The target was the preprotein translocase subunit SecB from Bacteroidota, or possibly one domain of it. The site lay across several strands, where hydrophobic side chains sat among charged ones, and extended onto neighbouring helices.

Target sequence: MKAKFSPLQLLDFKLLESHVEFVIPKESELDVKELFQSYVVDIDFRLRENDKTKEILLFTTVEVNEDGDKPLPGYKIMVEGGGTFRIQDSEALEENLKNNLTQFSTLNMMINNLRNIIYQITNLGPMGGYLLPPIDITQLLRDKAGEGIK

Starting nanobody: QVQLQESGGGLVQPGSSLRLSCAASGFRFSMYDMHWVRQAPGKGPEWVSSIGPYFGTANYATSVKGRFSISRDNPSKTLYLQMNSLRPEDSAVYYCARESSWYSNWSDNDIDYRGQGTQVTVSS

This is the structural model for those sequences.
Amino acid sequence: MKAKFSPLQLLDFKLLESHVEFVIPKESELDVKELFQSYVVDIDFRLRENDKTKEILLFTTVEVNEDGDKPLPGYKIMVEGGGTFRIQDSEALEENLKNNLTQFSTLNMMINNLRNIIYQITNLGPMGGYLLPPIDITQLLRDKAGEGIK
Amino acid sequence: QVQLQESGGGLVQPGSSLRLSCAASGFRFSMYDMHWVRQAPGKGPEWVSSIGPYFGTANYATSVKGRFSISRDNPSKTLYLQMNSLRPEDSAVYYCARESSWYSNWSDNDIDYRGQGTQVTVSS
Repeated sequence: MKAKFSPLQLLDFKLLESHVEFVIPKESELDVKELFQSYVVDIDFRLRENDKTKEILLFTTVEVNEDGDKPLPGYKIMVEGGGTFRIQDSEALEENLKNNLTQFSTLNMMINNLRNIIYQITNLGPMGGYLLPPIDITQLLRDKAGEGIK
Repeated sequence: QVQLQESGGGLVQPGSSLRLSCAASGFRFSMYDMHWVRQAPGKGPEWVSSIGPYFGTANYATSVKGRFSISRDNPSKTLYLQMNSLRPEDSAVYYCARESSWYSNWSDNDIDYRGQGTQVTVSS
């Protein structure tokens, strides 16, 4: 099956910040899979468009096990990236498709890049690779929109 | 919870300098364009300056260009405005403000949060 290319182009991706810490477990036996499933994941983002070039800038931060006074053992993770995007022939696209590419597809690509970075770094660590779970992108977008509605 | 707290205002003579500070919390400060906006009594808000995310480009209103300097310190989540050669027309409440995300039906690049402000009074 020949793939059709998306009009959304990722022009550049930069890792802007990364912190990984290992919290030594106090217990001698741990179910690593169950532990990783219990990690709280916090994601924030900020999207900006350049008015002249129409390039899209998207900053995305992923934090894992970073919340609270009692960190779980294993990994504490914070990564932040910046991505630059363009929508080819955007004036010819229906508005709903353009909005979906601008907001949903860009954020999905950012999260996937950061998932890969997290996995590569943690593969070097004592408990092996942590794979960021699938993220409900629609819910992230809904929550972000609610932030401005006070 | 997003919070912005301005400080550093005061009463000064014309030609003096002041440095305003804004402490930010509750969001990833580094990823946001930040602004200074001022409002004199009985007037509408006037944009003063902005600085882009991370190593961002500074921009200034023509009325303050050459006299004011905006900067940010991302590790301390602090925005600054250095105001030199102050004039009586610079007297206003100065607000620190965060530029919104471009998402949804909101106007892009709108201010979504601002602090309570700090008073600057320039009088002989």

Every structure and binding outcome here was computed, and nothing was measured. Numbering is sequential along each chain and follows no antibody scheme.

At the start, binder Arg28 in CDR1 formed salt bridges with target Glu17 and Glu80, and binder Asp33 with target Arg46 and Arg48. CDR2 covered target Leu16 and Phe59, while binder Trp102 in CDR3 paired with the backbone of target Leu47. All mutations were in the binder, each made on the best design so far.

Trial 1 changed tyrosine 54 to isoleucine in CDR2, and predicted binding was weaker. The tyrosine had rested against target Leu16 and Phe59 and hydrogen-bonded to Glu80. The variant could not be placed reliably, but isoleucine is shorter and lacks a polar tip, so losing that bond was a plausible cause.

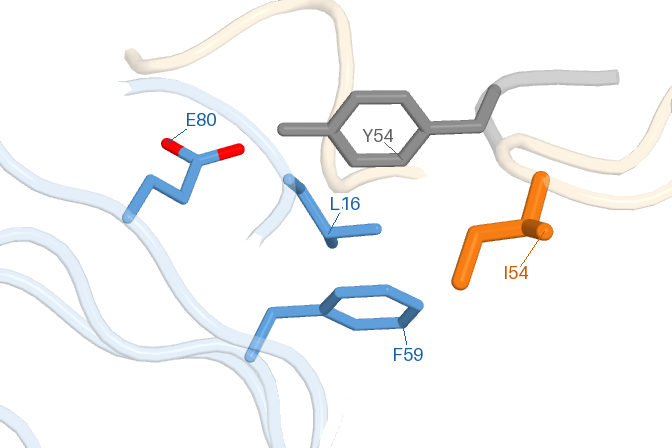
Tyrosine 54 to isoleucine, overlaid on the earlier pose near target Leu16, Phe59 and Glu80, with the old side chain gray, the new one orange and target residues blue. Here and below, any dashes link polar atoms that lie close in one sampled model; the text goes by what most predictions agree on, which may be fewer bonds.

Trial 2 combined tyrosine 103 to isoleucine with tryptophan 106 to leucine, both in CDR3. Predicted binding improved, and both were carried forward. Like the tyrosine, Ile103 touched target Gln103 and Ala145, and it added contact with Lys144 and a backbone hydrogen bond to Gln103. Position 106 had no persistent contact before or after, which suggested a better fit at 103, though neither mutation was isolated.

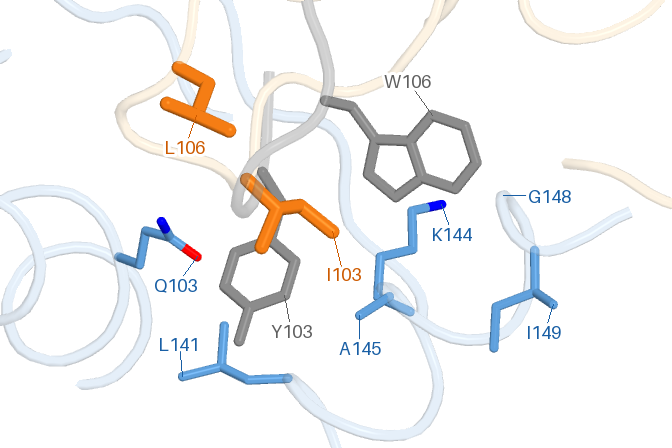
Tyrosine 103 to isoleucine and tryptophan 106 to leucine, with target Gln103, Lys144 and Ala145.

In trial 3, serine 30 to threonine in CDR1 was predicted to be strongly deleterious. The serine had only grazed target Glu80, and the variant had no dependable pose. The extra methyl may have crowded the loop, but the contacts did not explain so large a loss.

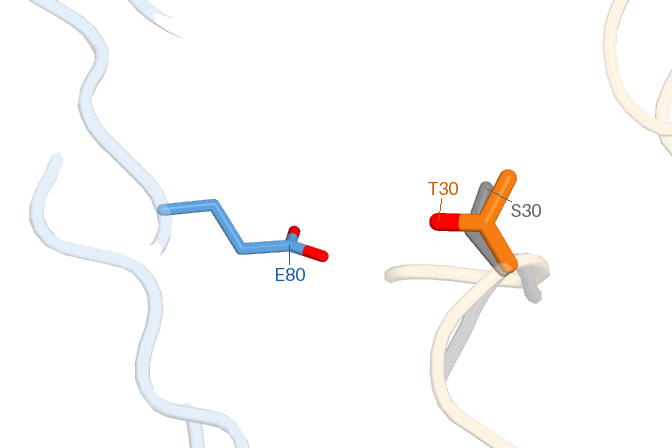
Serine 30 to threonine beside target Glu80.

Trial 4 paired methionine 31 to glutamate in CDR1 with serine 101 to tryptophan in CDR3, and predicted binding was greatly reduced. Met31 had lain against target Phe45, Arg46 and Phe59, while Ser101 hydrogen-bonded to the backbone of target Leu47. No trustworthy pose emerged. Either a charge buried beside aromatic rings or a bulky ring replacing a small hydroxyl could have been responsible.

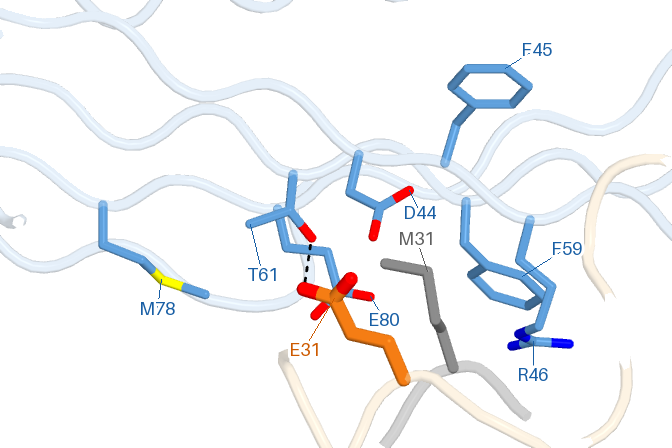
Methionine 31 to glutamate near target Phe45, Arg46 and Phe59.

Trial 5, arginine 28 to glutamine, was predicted to destabilize the complex severely. The arginine had bridged target Glu17 and Glu80 and leaned on Thr61. The variant's placement was uncertain, but neutral glutamine cannot form salt bridges, suggesting that this acidic patch needed a positive partner.

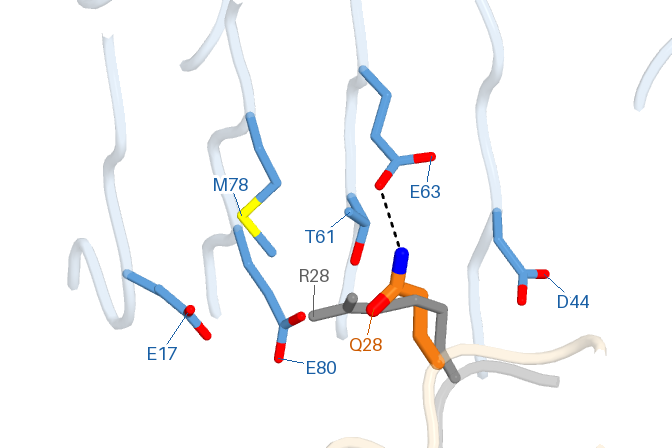
Arginine 28 to glutamine among target Glu17, Thr61, Glu63 and Glu80.

Trial 6 changed alanine 58 to proline in CDR2 and isoleucine 103 to phenylalanine, a pair expected to hurt badly. Ala58 had made no lasting contact, whereas Ile103 sat against target Gln103, Lys144 and Ala145. Without a reliable pose, backbone strain from proline could not be distinguished from a poorly fitting ring.

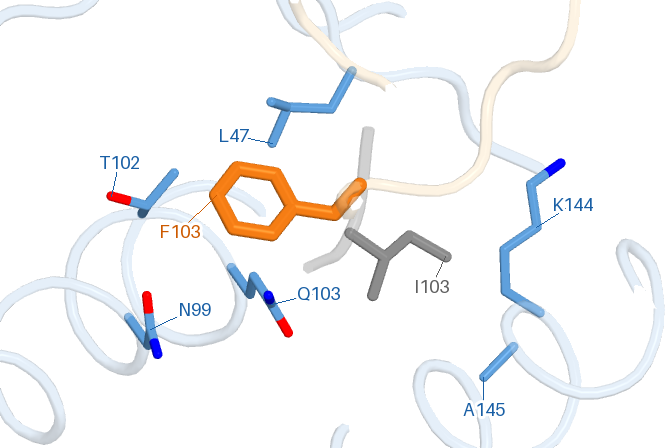
Isoleucine 103 to phenylalanine near target Gln103, Lys144 and Ala145.

Trial 7 changed methionine 31 to isoleucine and, in CDR3, glutamate 99 to proline. Predicted binding was much stronger, and this became the best design so far. Ile31 kept the packing against target Phe45, Arg46 and Phe59 and also reached Asp44 and Glu80. Pro99 rested on target Arg46, replacing a salt bridge.

The pose shifted too. Binder Ser30 gained a hydrogen bond to target Glu80, the binder's Arg28 backbone bonded to target Asp44, and framework Val2 met target Glu147. Binder Ser100 and Ser101 lost contacts with target Arg46 and Leu47. A branched side chain and a stiffer loop may have seated the nanobody better, but their contributions could not be separated.

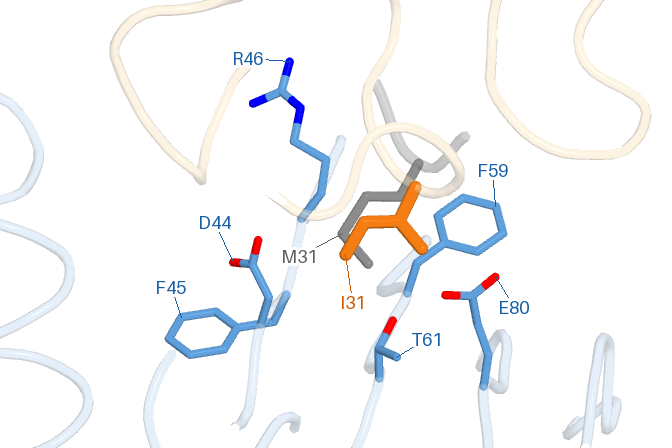
Methionine 31 to isoleucine with target Asp44, Phe45, Arg46, Phe59 and Glu80.

Trial 8 reverted isoleucine 103 to tyrosine and leucine 106 to tryptophan, and predicted binding was far weaker. In the shifted pose, Ile103 had touched target Leu47 and Gln103, and Leu106 had run along target Arg48, Glu49 and Asn50, making backbone hydrogen bonds. The variant found no convincing pose, perhaps because this arrangement could not house one or both rings.

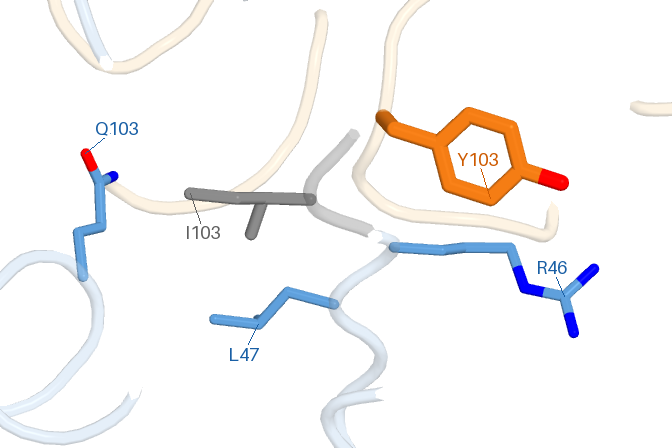
Isoleucine 103 to tyrosine near target Arg46, Leu47 and Gln103.

In trial 9, serine 104 to aspartate in CDR3 with leucine 106 to tryptophan was predicted to be roughly neutral, and neither was kept. Asp104 replaced a hydrogen bond to target Arg46 with salt bridges to Arg46 and Arg48. However, both positions lost backbone pairing with target Glu49, the only residue Trp106 still touched. Gains and losses may have cancelled. Tolerance of tryptophan here also hinted that tyrosine had been the greater problem in trial 8.

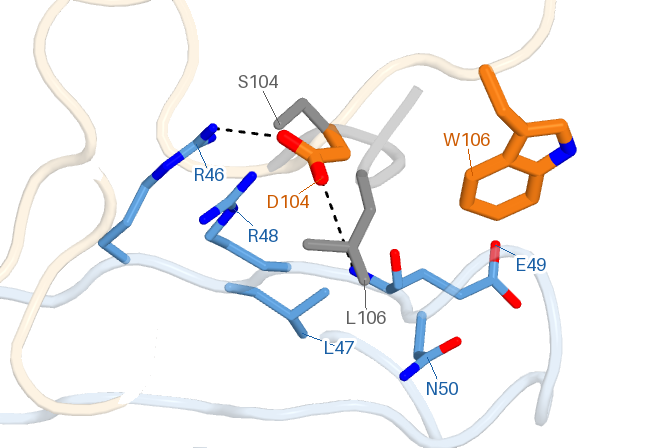
Serine 104 to aspartate and leucine 106 to tryptophan along target Arg46 through Asn50.

Trial 10 changed tryptophan 102 to phenylalanine and isoleucine 103 to glutamate, sharply reducing predicted binding. Phe102 retained contact with target Phe45, Gln103, Leu141 and Lys144, but lost packing against Leu47 and backbone bonds to Arg46 and Leu47. Glu103 merely brushed that strand, and binder Asp33 lost its salt bridge to target Arg48. New hydrogen bonds elsewhere apparently could not compensate.

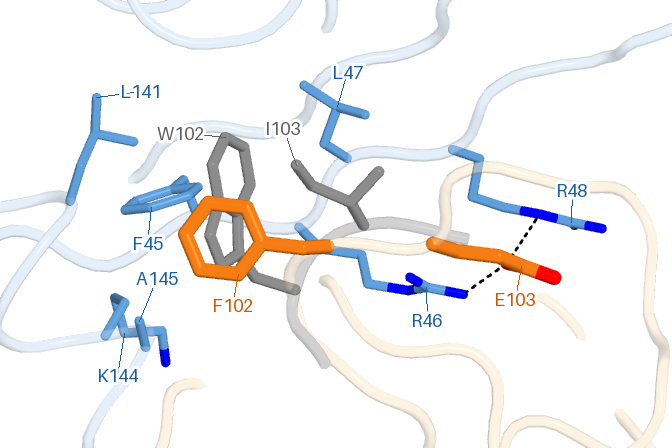
Tryptophan 102 to phenylalanine and isoleucine 103 to glutamate, with target Phe45, Leu47, Leu141 and Lys144.

Trial 11, tyrosine 54 to arginine with asparagine 105 to serine in CDR3, left predicted binding essentially unchanged and was not adopted. Arg54 preserved packing against target Leu16 and Phe59 and formed salt bridges with Glu17 and Glu80. Ser105 only skimmed target Asp51, where asparagine had packed, and binder Phe55 lost target Leu16. Unlike isoleucine, arginine seemed to supply both the reach and the polar end of tyrosine.

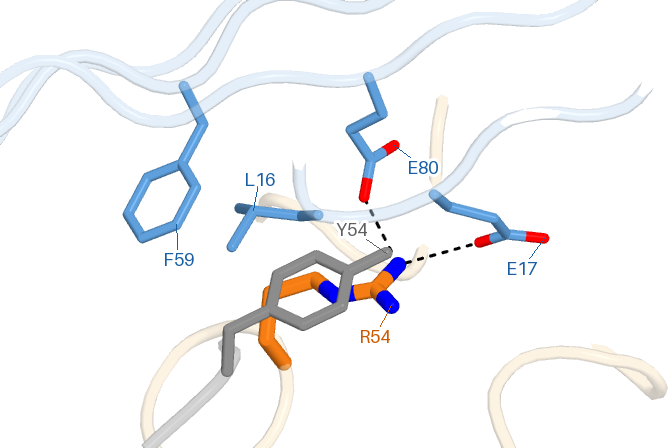
Tyrosine 54 to arginine near target Leu16, Glu17, Phe59 and Glu80.

In trial 12, serine 30 to asparagine was expected to hurt considerably. The serine had been hydrogen-bonded to target Glu80, and the variant could not be positioned with confidence. Together with the threonine result, this suggested room for only a very small side chain.

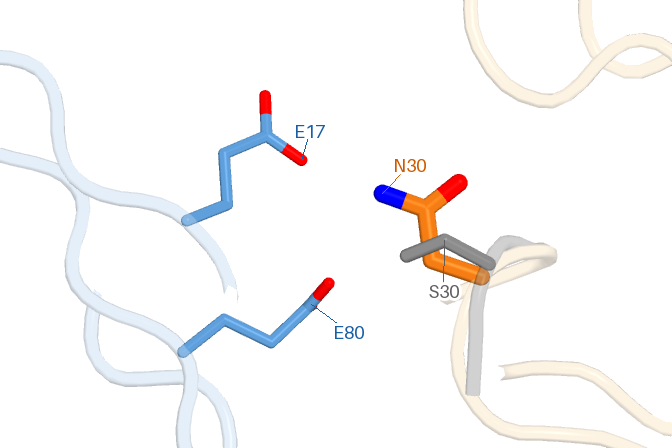
Serine 30 to asparagine, overlaid on the earlier pose beside target Glu17 and Glu80.

Trial 13 repeated serine 30 to asparagine and added tyrosine 54 to methionine. Predicted binding was again far weaker, with no reliable pose. Both replaced hydroxyls had bonded to target Glu80. Asparagine alone had already produced a large loss, so methionine's effect remained unclear.

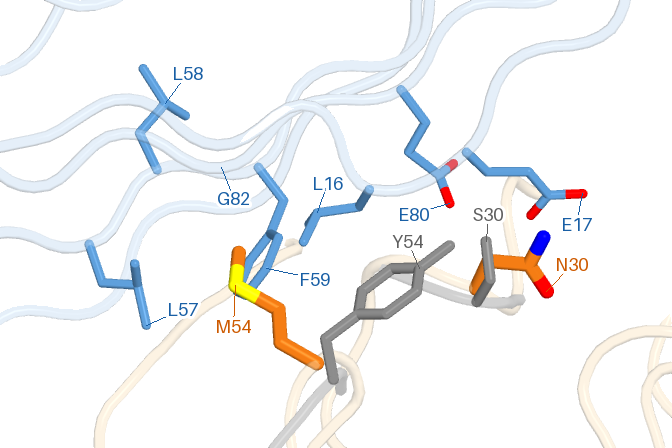
Serine 30 to asparagine and tyrosine 54 to methionine, overlaid on the earlier pose near target Leu16, Phe59 and Glu80.

Trial 14, leucine 106 to phenylalanine, was predicted to be about neutral, so leucine stayed. Phenylalanine made the same backbone bonds and packing along target Arg48, Glu49 and Asn50, although binder Phe55 lost target Leu16. Extra hydrophobic bulk seemed to offer little on this polar stretch.

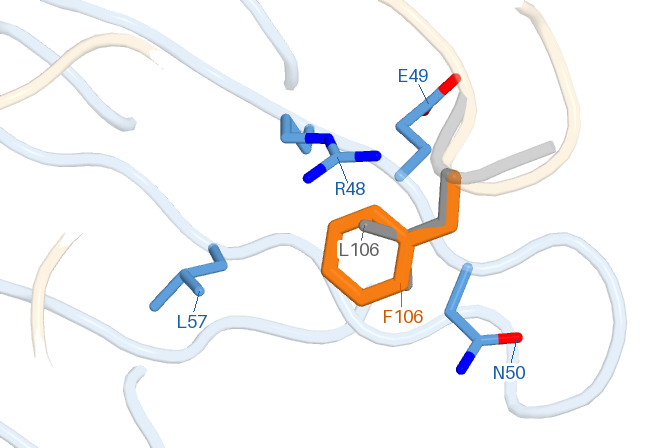
Leucine 106 to phenylalanine beside target Arg48, Glu49 and Asn50.

Trial 15 changed arginine 28 to threonine and isoleucine 31 to methionine, and was predicted to be highly destabilizing. It removed the charge facing target Glu17 and Glu80 and the branched side chain against target Phe45 and Phe59, leaving no credible pose. Trial 5 made the lost charge a likely contributor, though methionine may also have mattered.

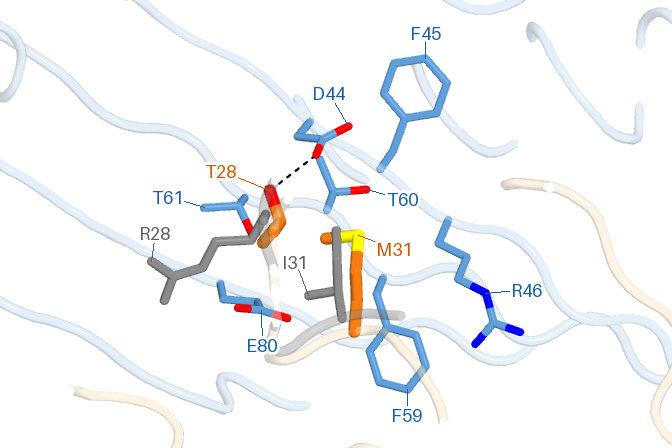
Arginine 28 to threonine and isoleucine 31 to methionine, with target Asp44, Phe45, Phe59 and Glu80.

In trial 16, leucine 106 to aspartate was predicted to be beneficial and was kept. Asp106 formed a salt bridge with target Arg48, retained backbone pairing with Glu49 and hydrogen-bonded to the backbone of Asp51. Binder Asn105 gained contact with target Glu49 and binder Ser107 bonded to target Asp51, while binder Asp33 lost its packing against target Arg48. The new polar contacts apparently outweighed the nearby negative charge of target Asp51.

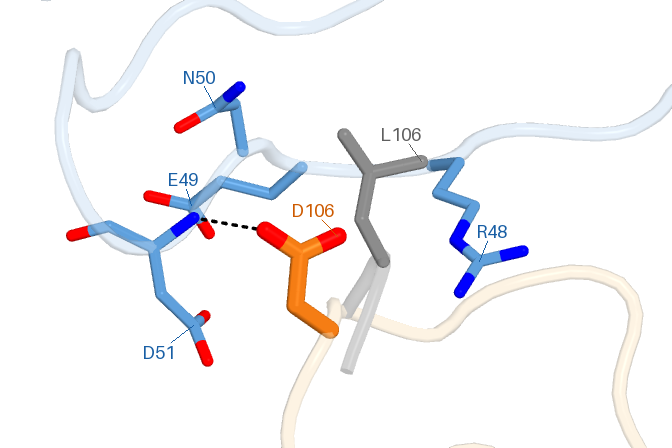
Leucine 106 to aspartate along target Arg48, Glu49, Asn50 and Asp51.

Trial 17 combined isoleucine 31 to histidine with asparagine 105 to arginine, and predicted binding was much reduced. His31 hydrogen-bonded to target Thr61 and Glu80 but left Asp44, and binder Arg28 lost its bonds to target Glu17 and Asp44. Arg105 gained a salt bridge to target Glu49 but lost Asp51 and approached the positive Lys98. Disturbance of CDR1, charge repulsion or both could have been the cause.

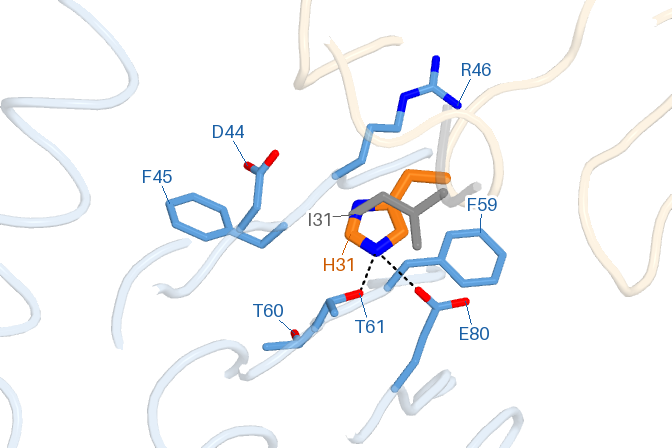
Isoleucine 31 to histidine near target Asp44, Phe59, Thr61 and Glu80.

The best design overall came from trial 16. Relative to the start, it carried methionine 31 to isoleucine, glutamate 99 to proline, tyrosine 103 to isoleucine and tryptophan 106 to aspartate. Its predicted binding was far stronger, and its interface was modelled with confidence.

Final sequence: QVQLQESGGGLVQPGSSLRLSCAASGFRFSIYDMHWVRQAPGKGPEWVSSIGPYFGTANYATSVKGRFSISRDNPSKTLYLQMNSLRPEDSAVYYCARPSSWISNDSDNDIDYRGQGTQVTVSS

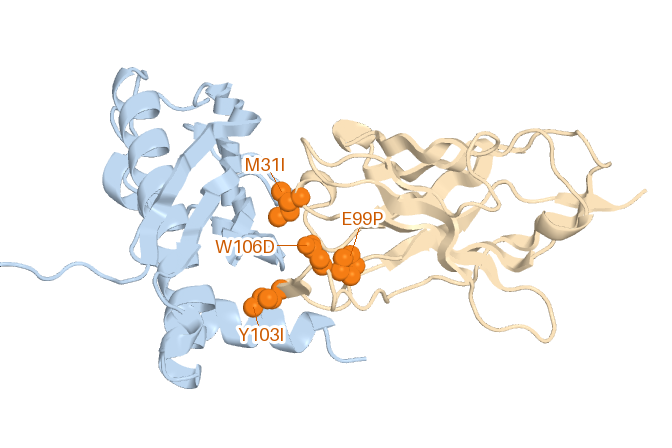
The final complex, with the target pale blue, the binder pale orange and side chains that differ from the start as orange spheres.

The predictions favored a binder that matched both charged patches: arginine at 28 facing target Glu17, Glu63 and Glu80, and aspartates at 33 and 106 facing the patch of target Arg46 and Arg48. Between these, they favored isoleucine at 31 against target Phe45 and Phe59, together with proline at 99. Near target Glu80, they preferred a small serine at 30 and a long side chain with a hydrogen-bonding tip at 54. In CDR3, the favored arrangement set tryptophan at 102 and isoleucine at 103 against target Leu47 and Gln103, with the loop backbone paired along the target strand.

The changes to avoid, by these predictions, were removing the charge at 28, enlarging 30 or placing a short aliphatic residue at 54. Polar residues at 31 and aromatic or acidic ones at 103 were also disfavored, though only seen alongside other mutations. Added salt bridges did not reliably improve predicted binding, and the one that accompanied a gain left the backbone pairing intact.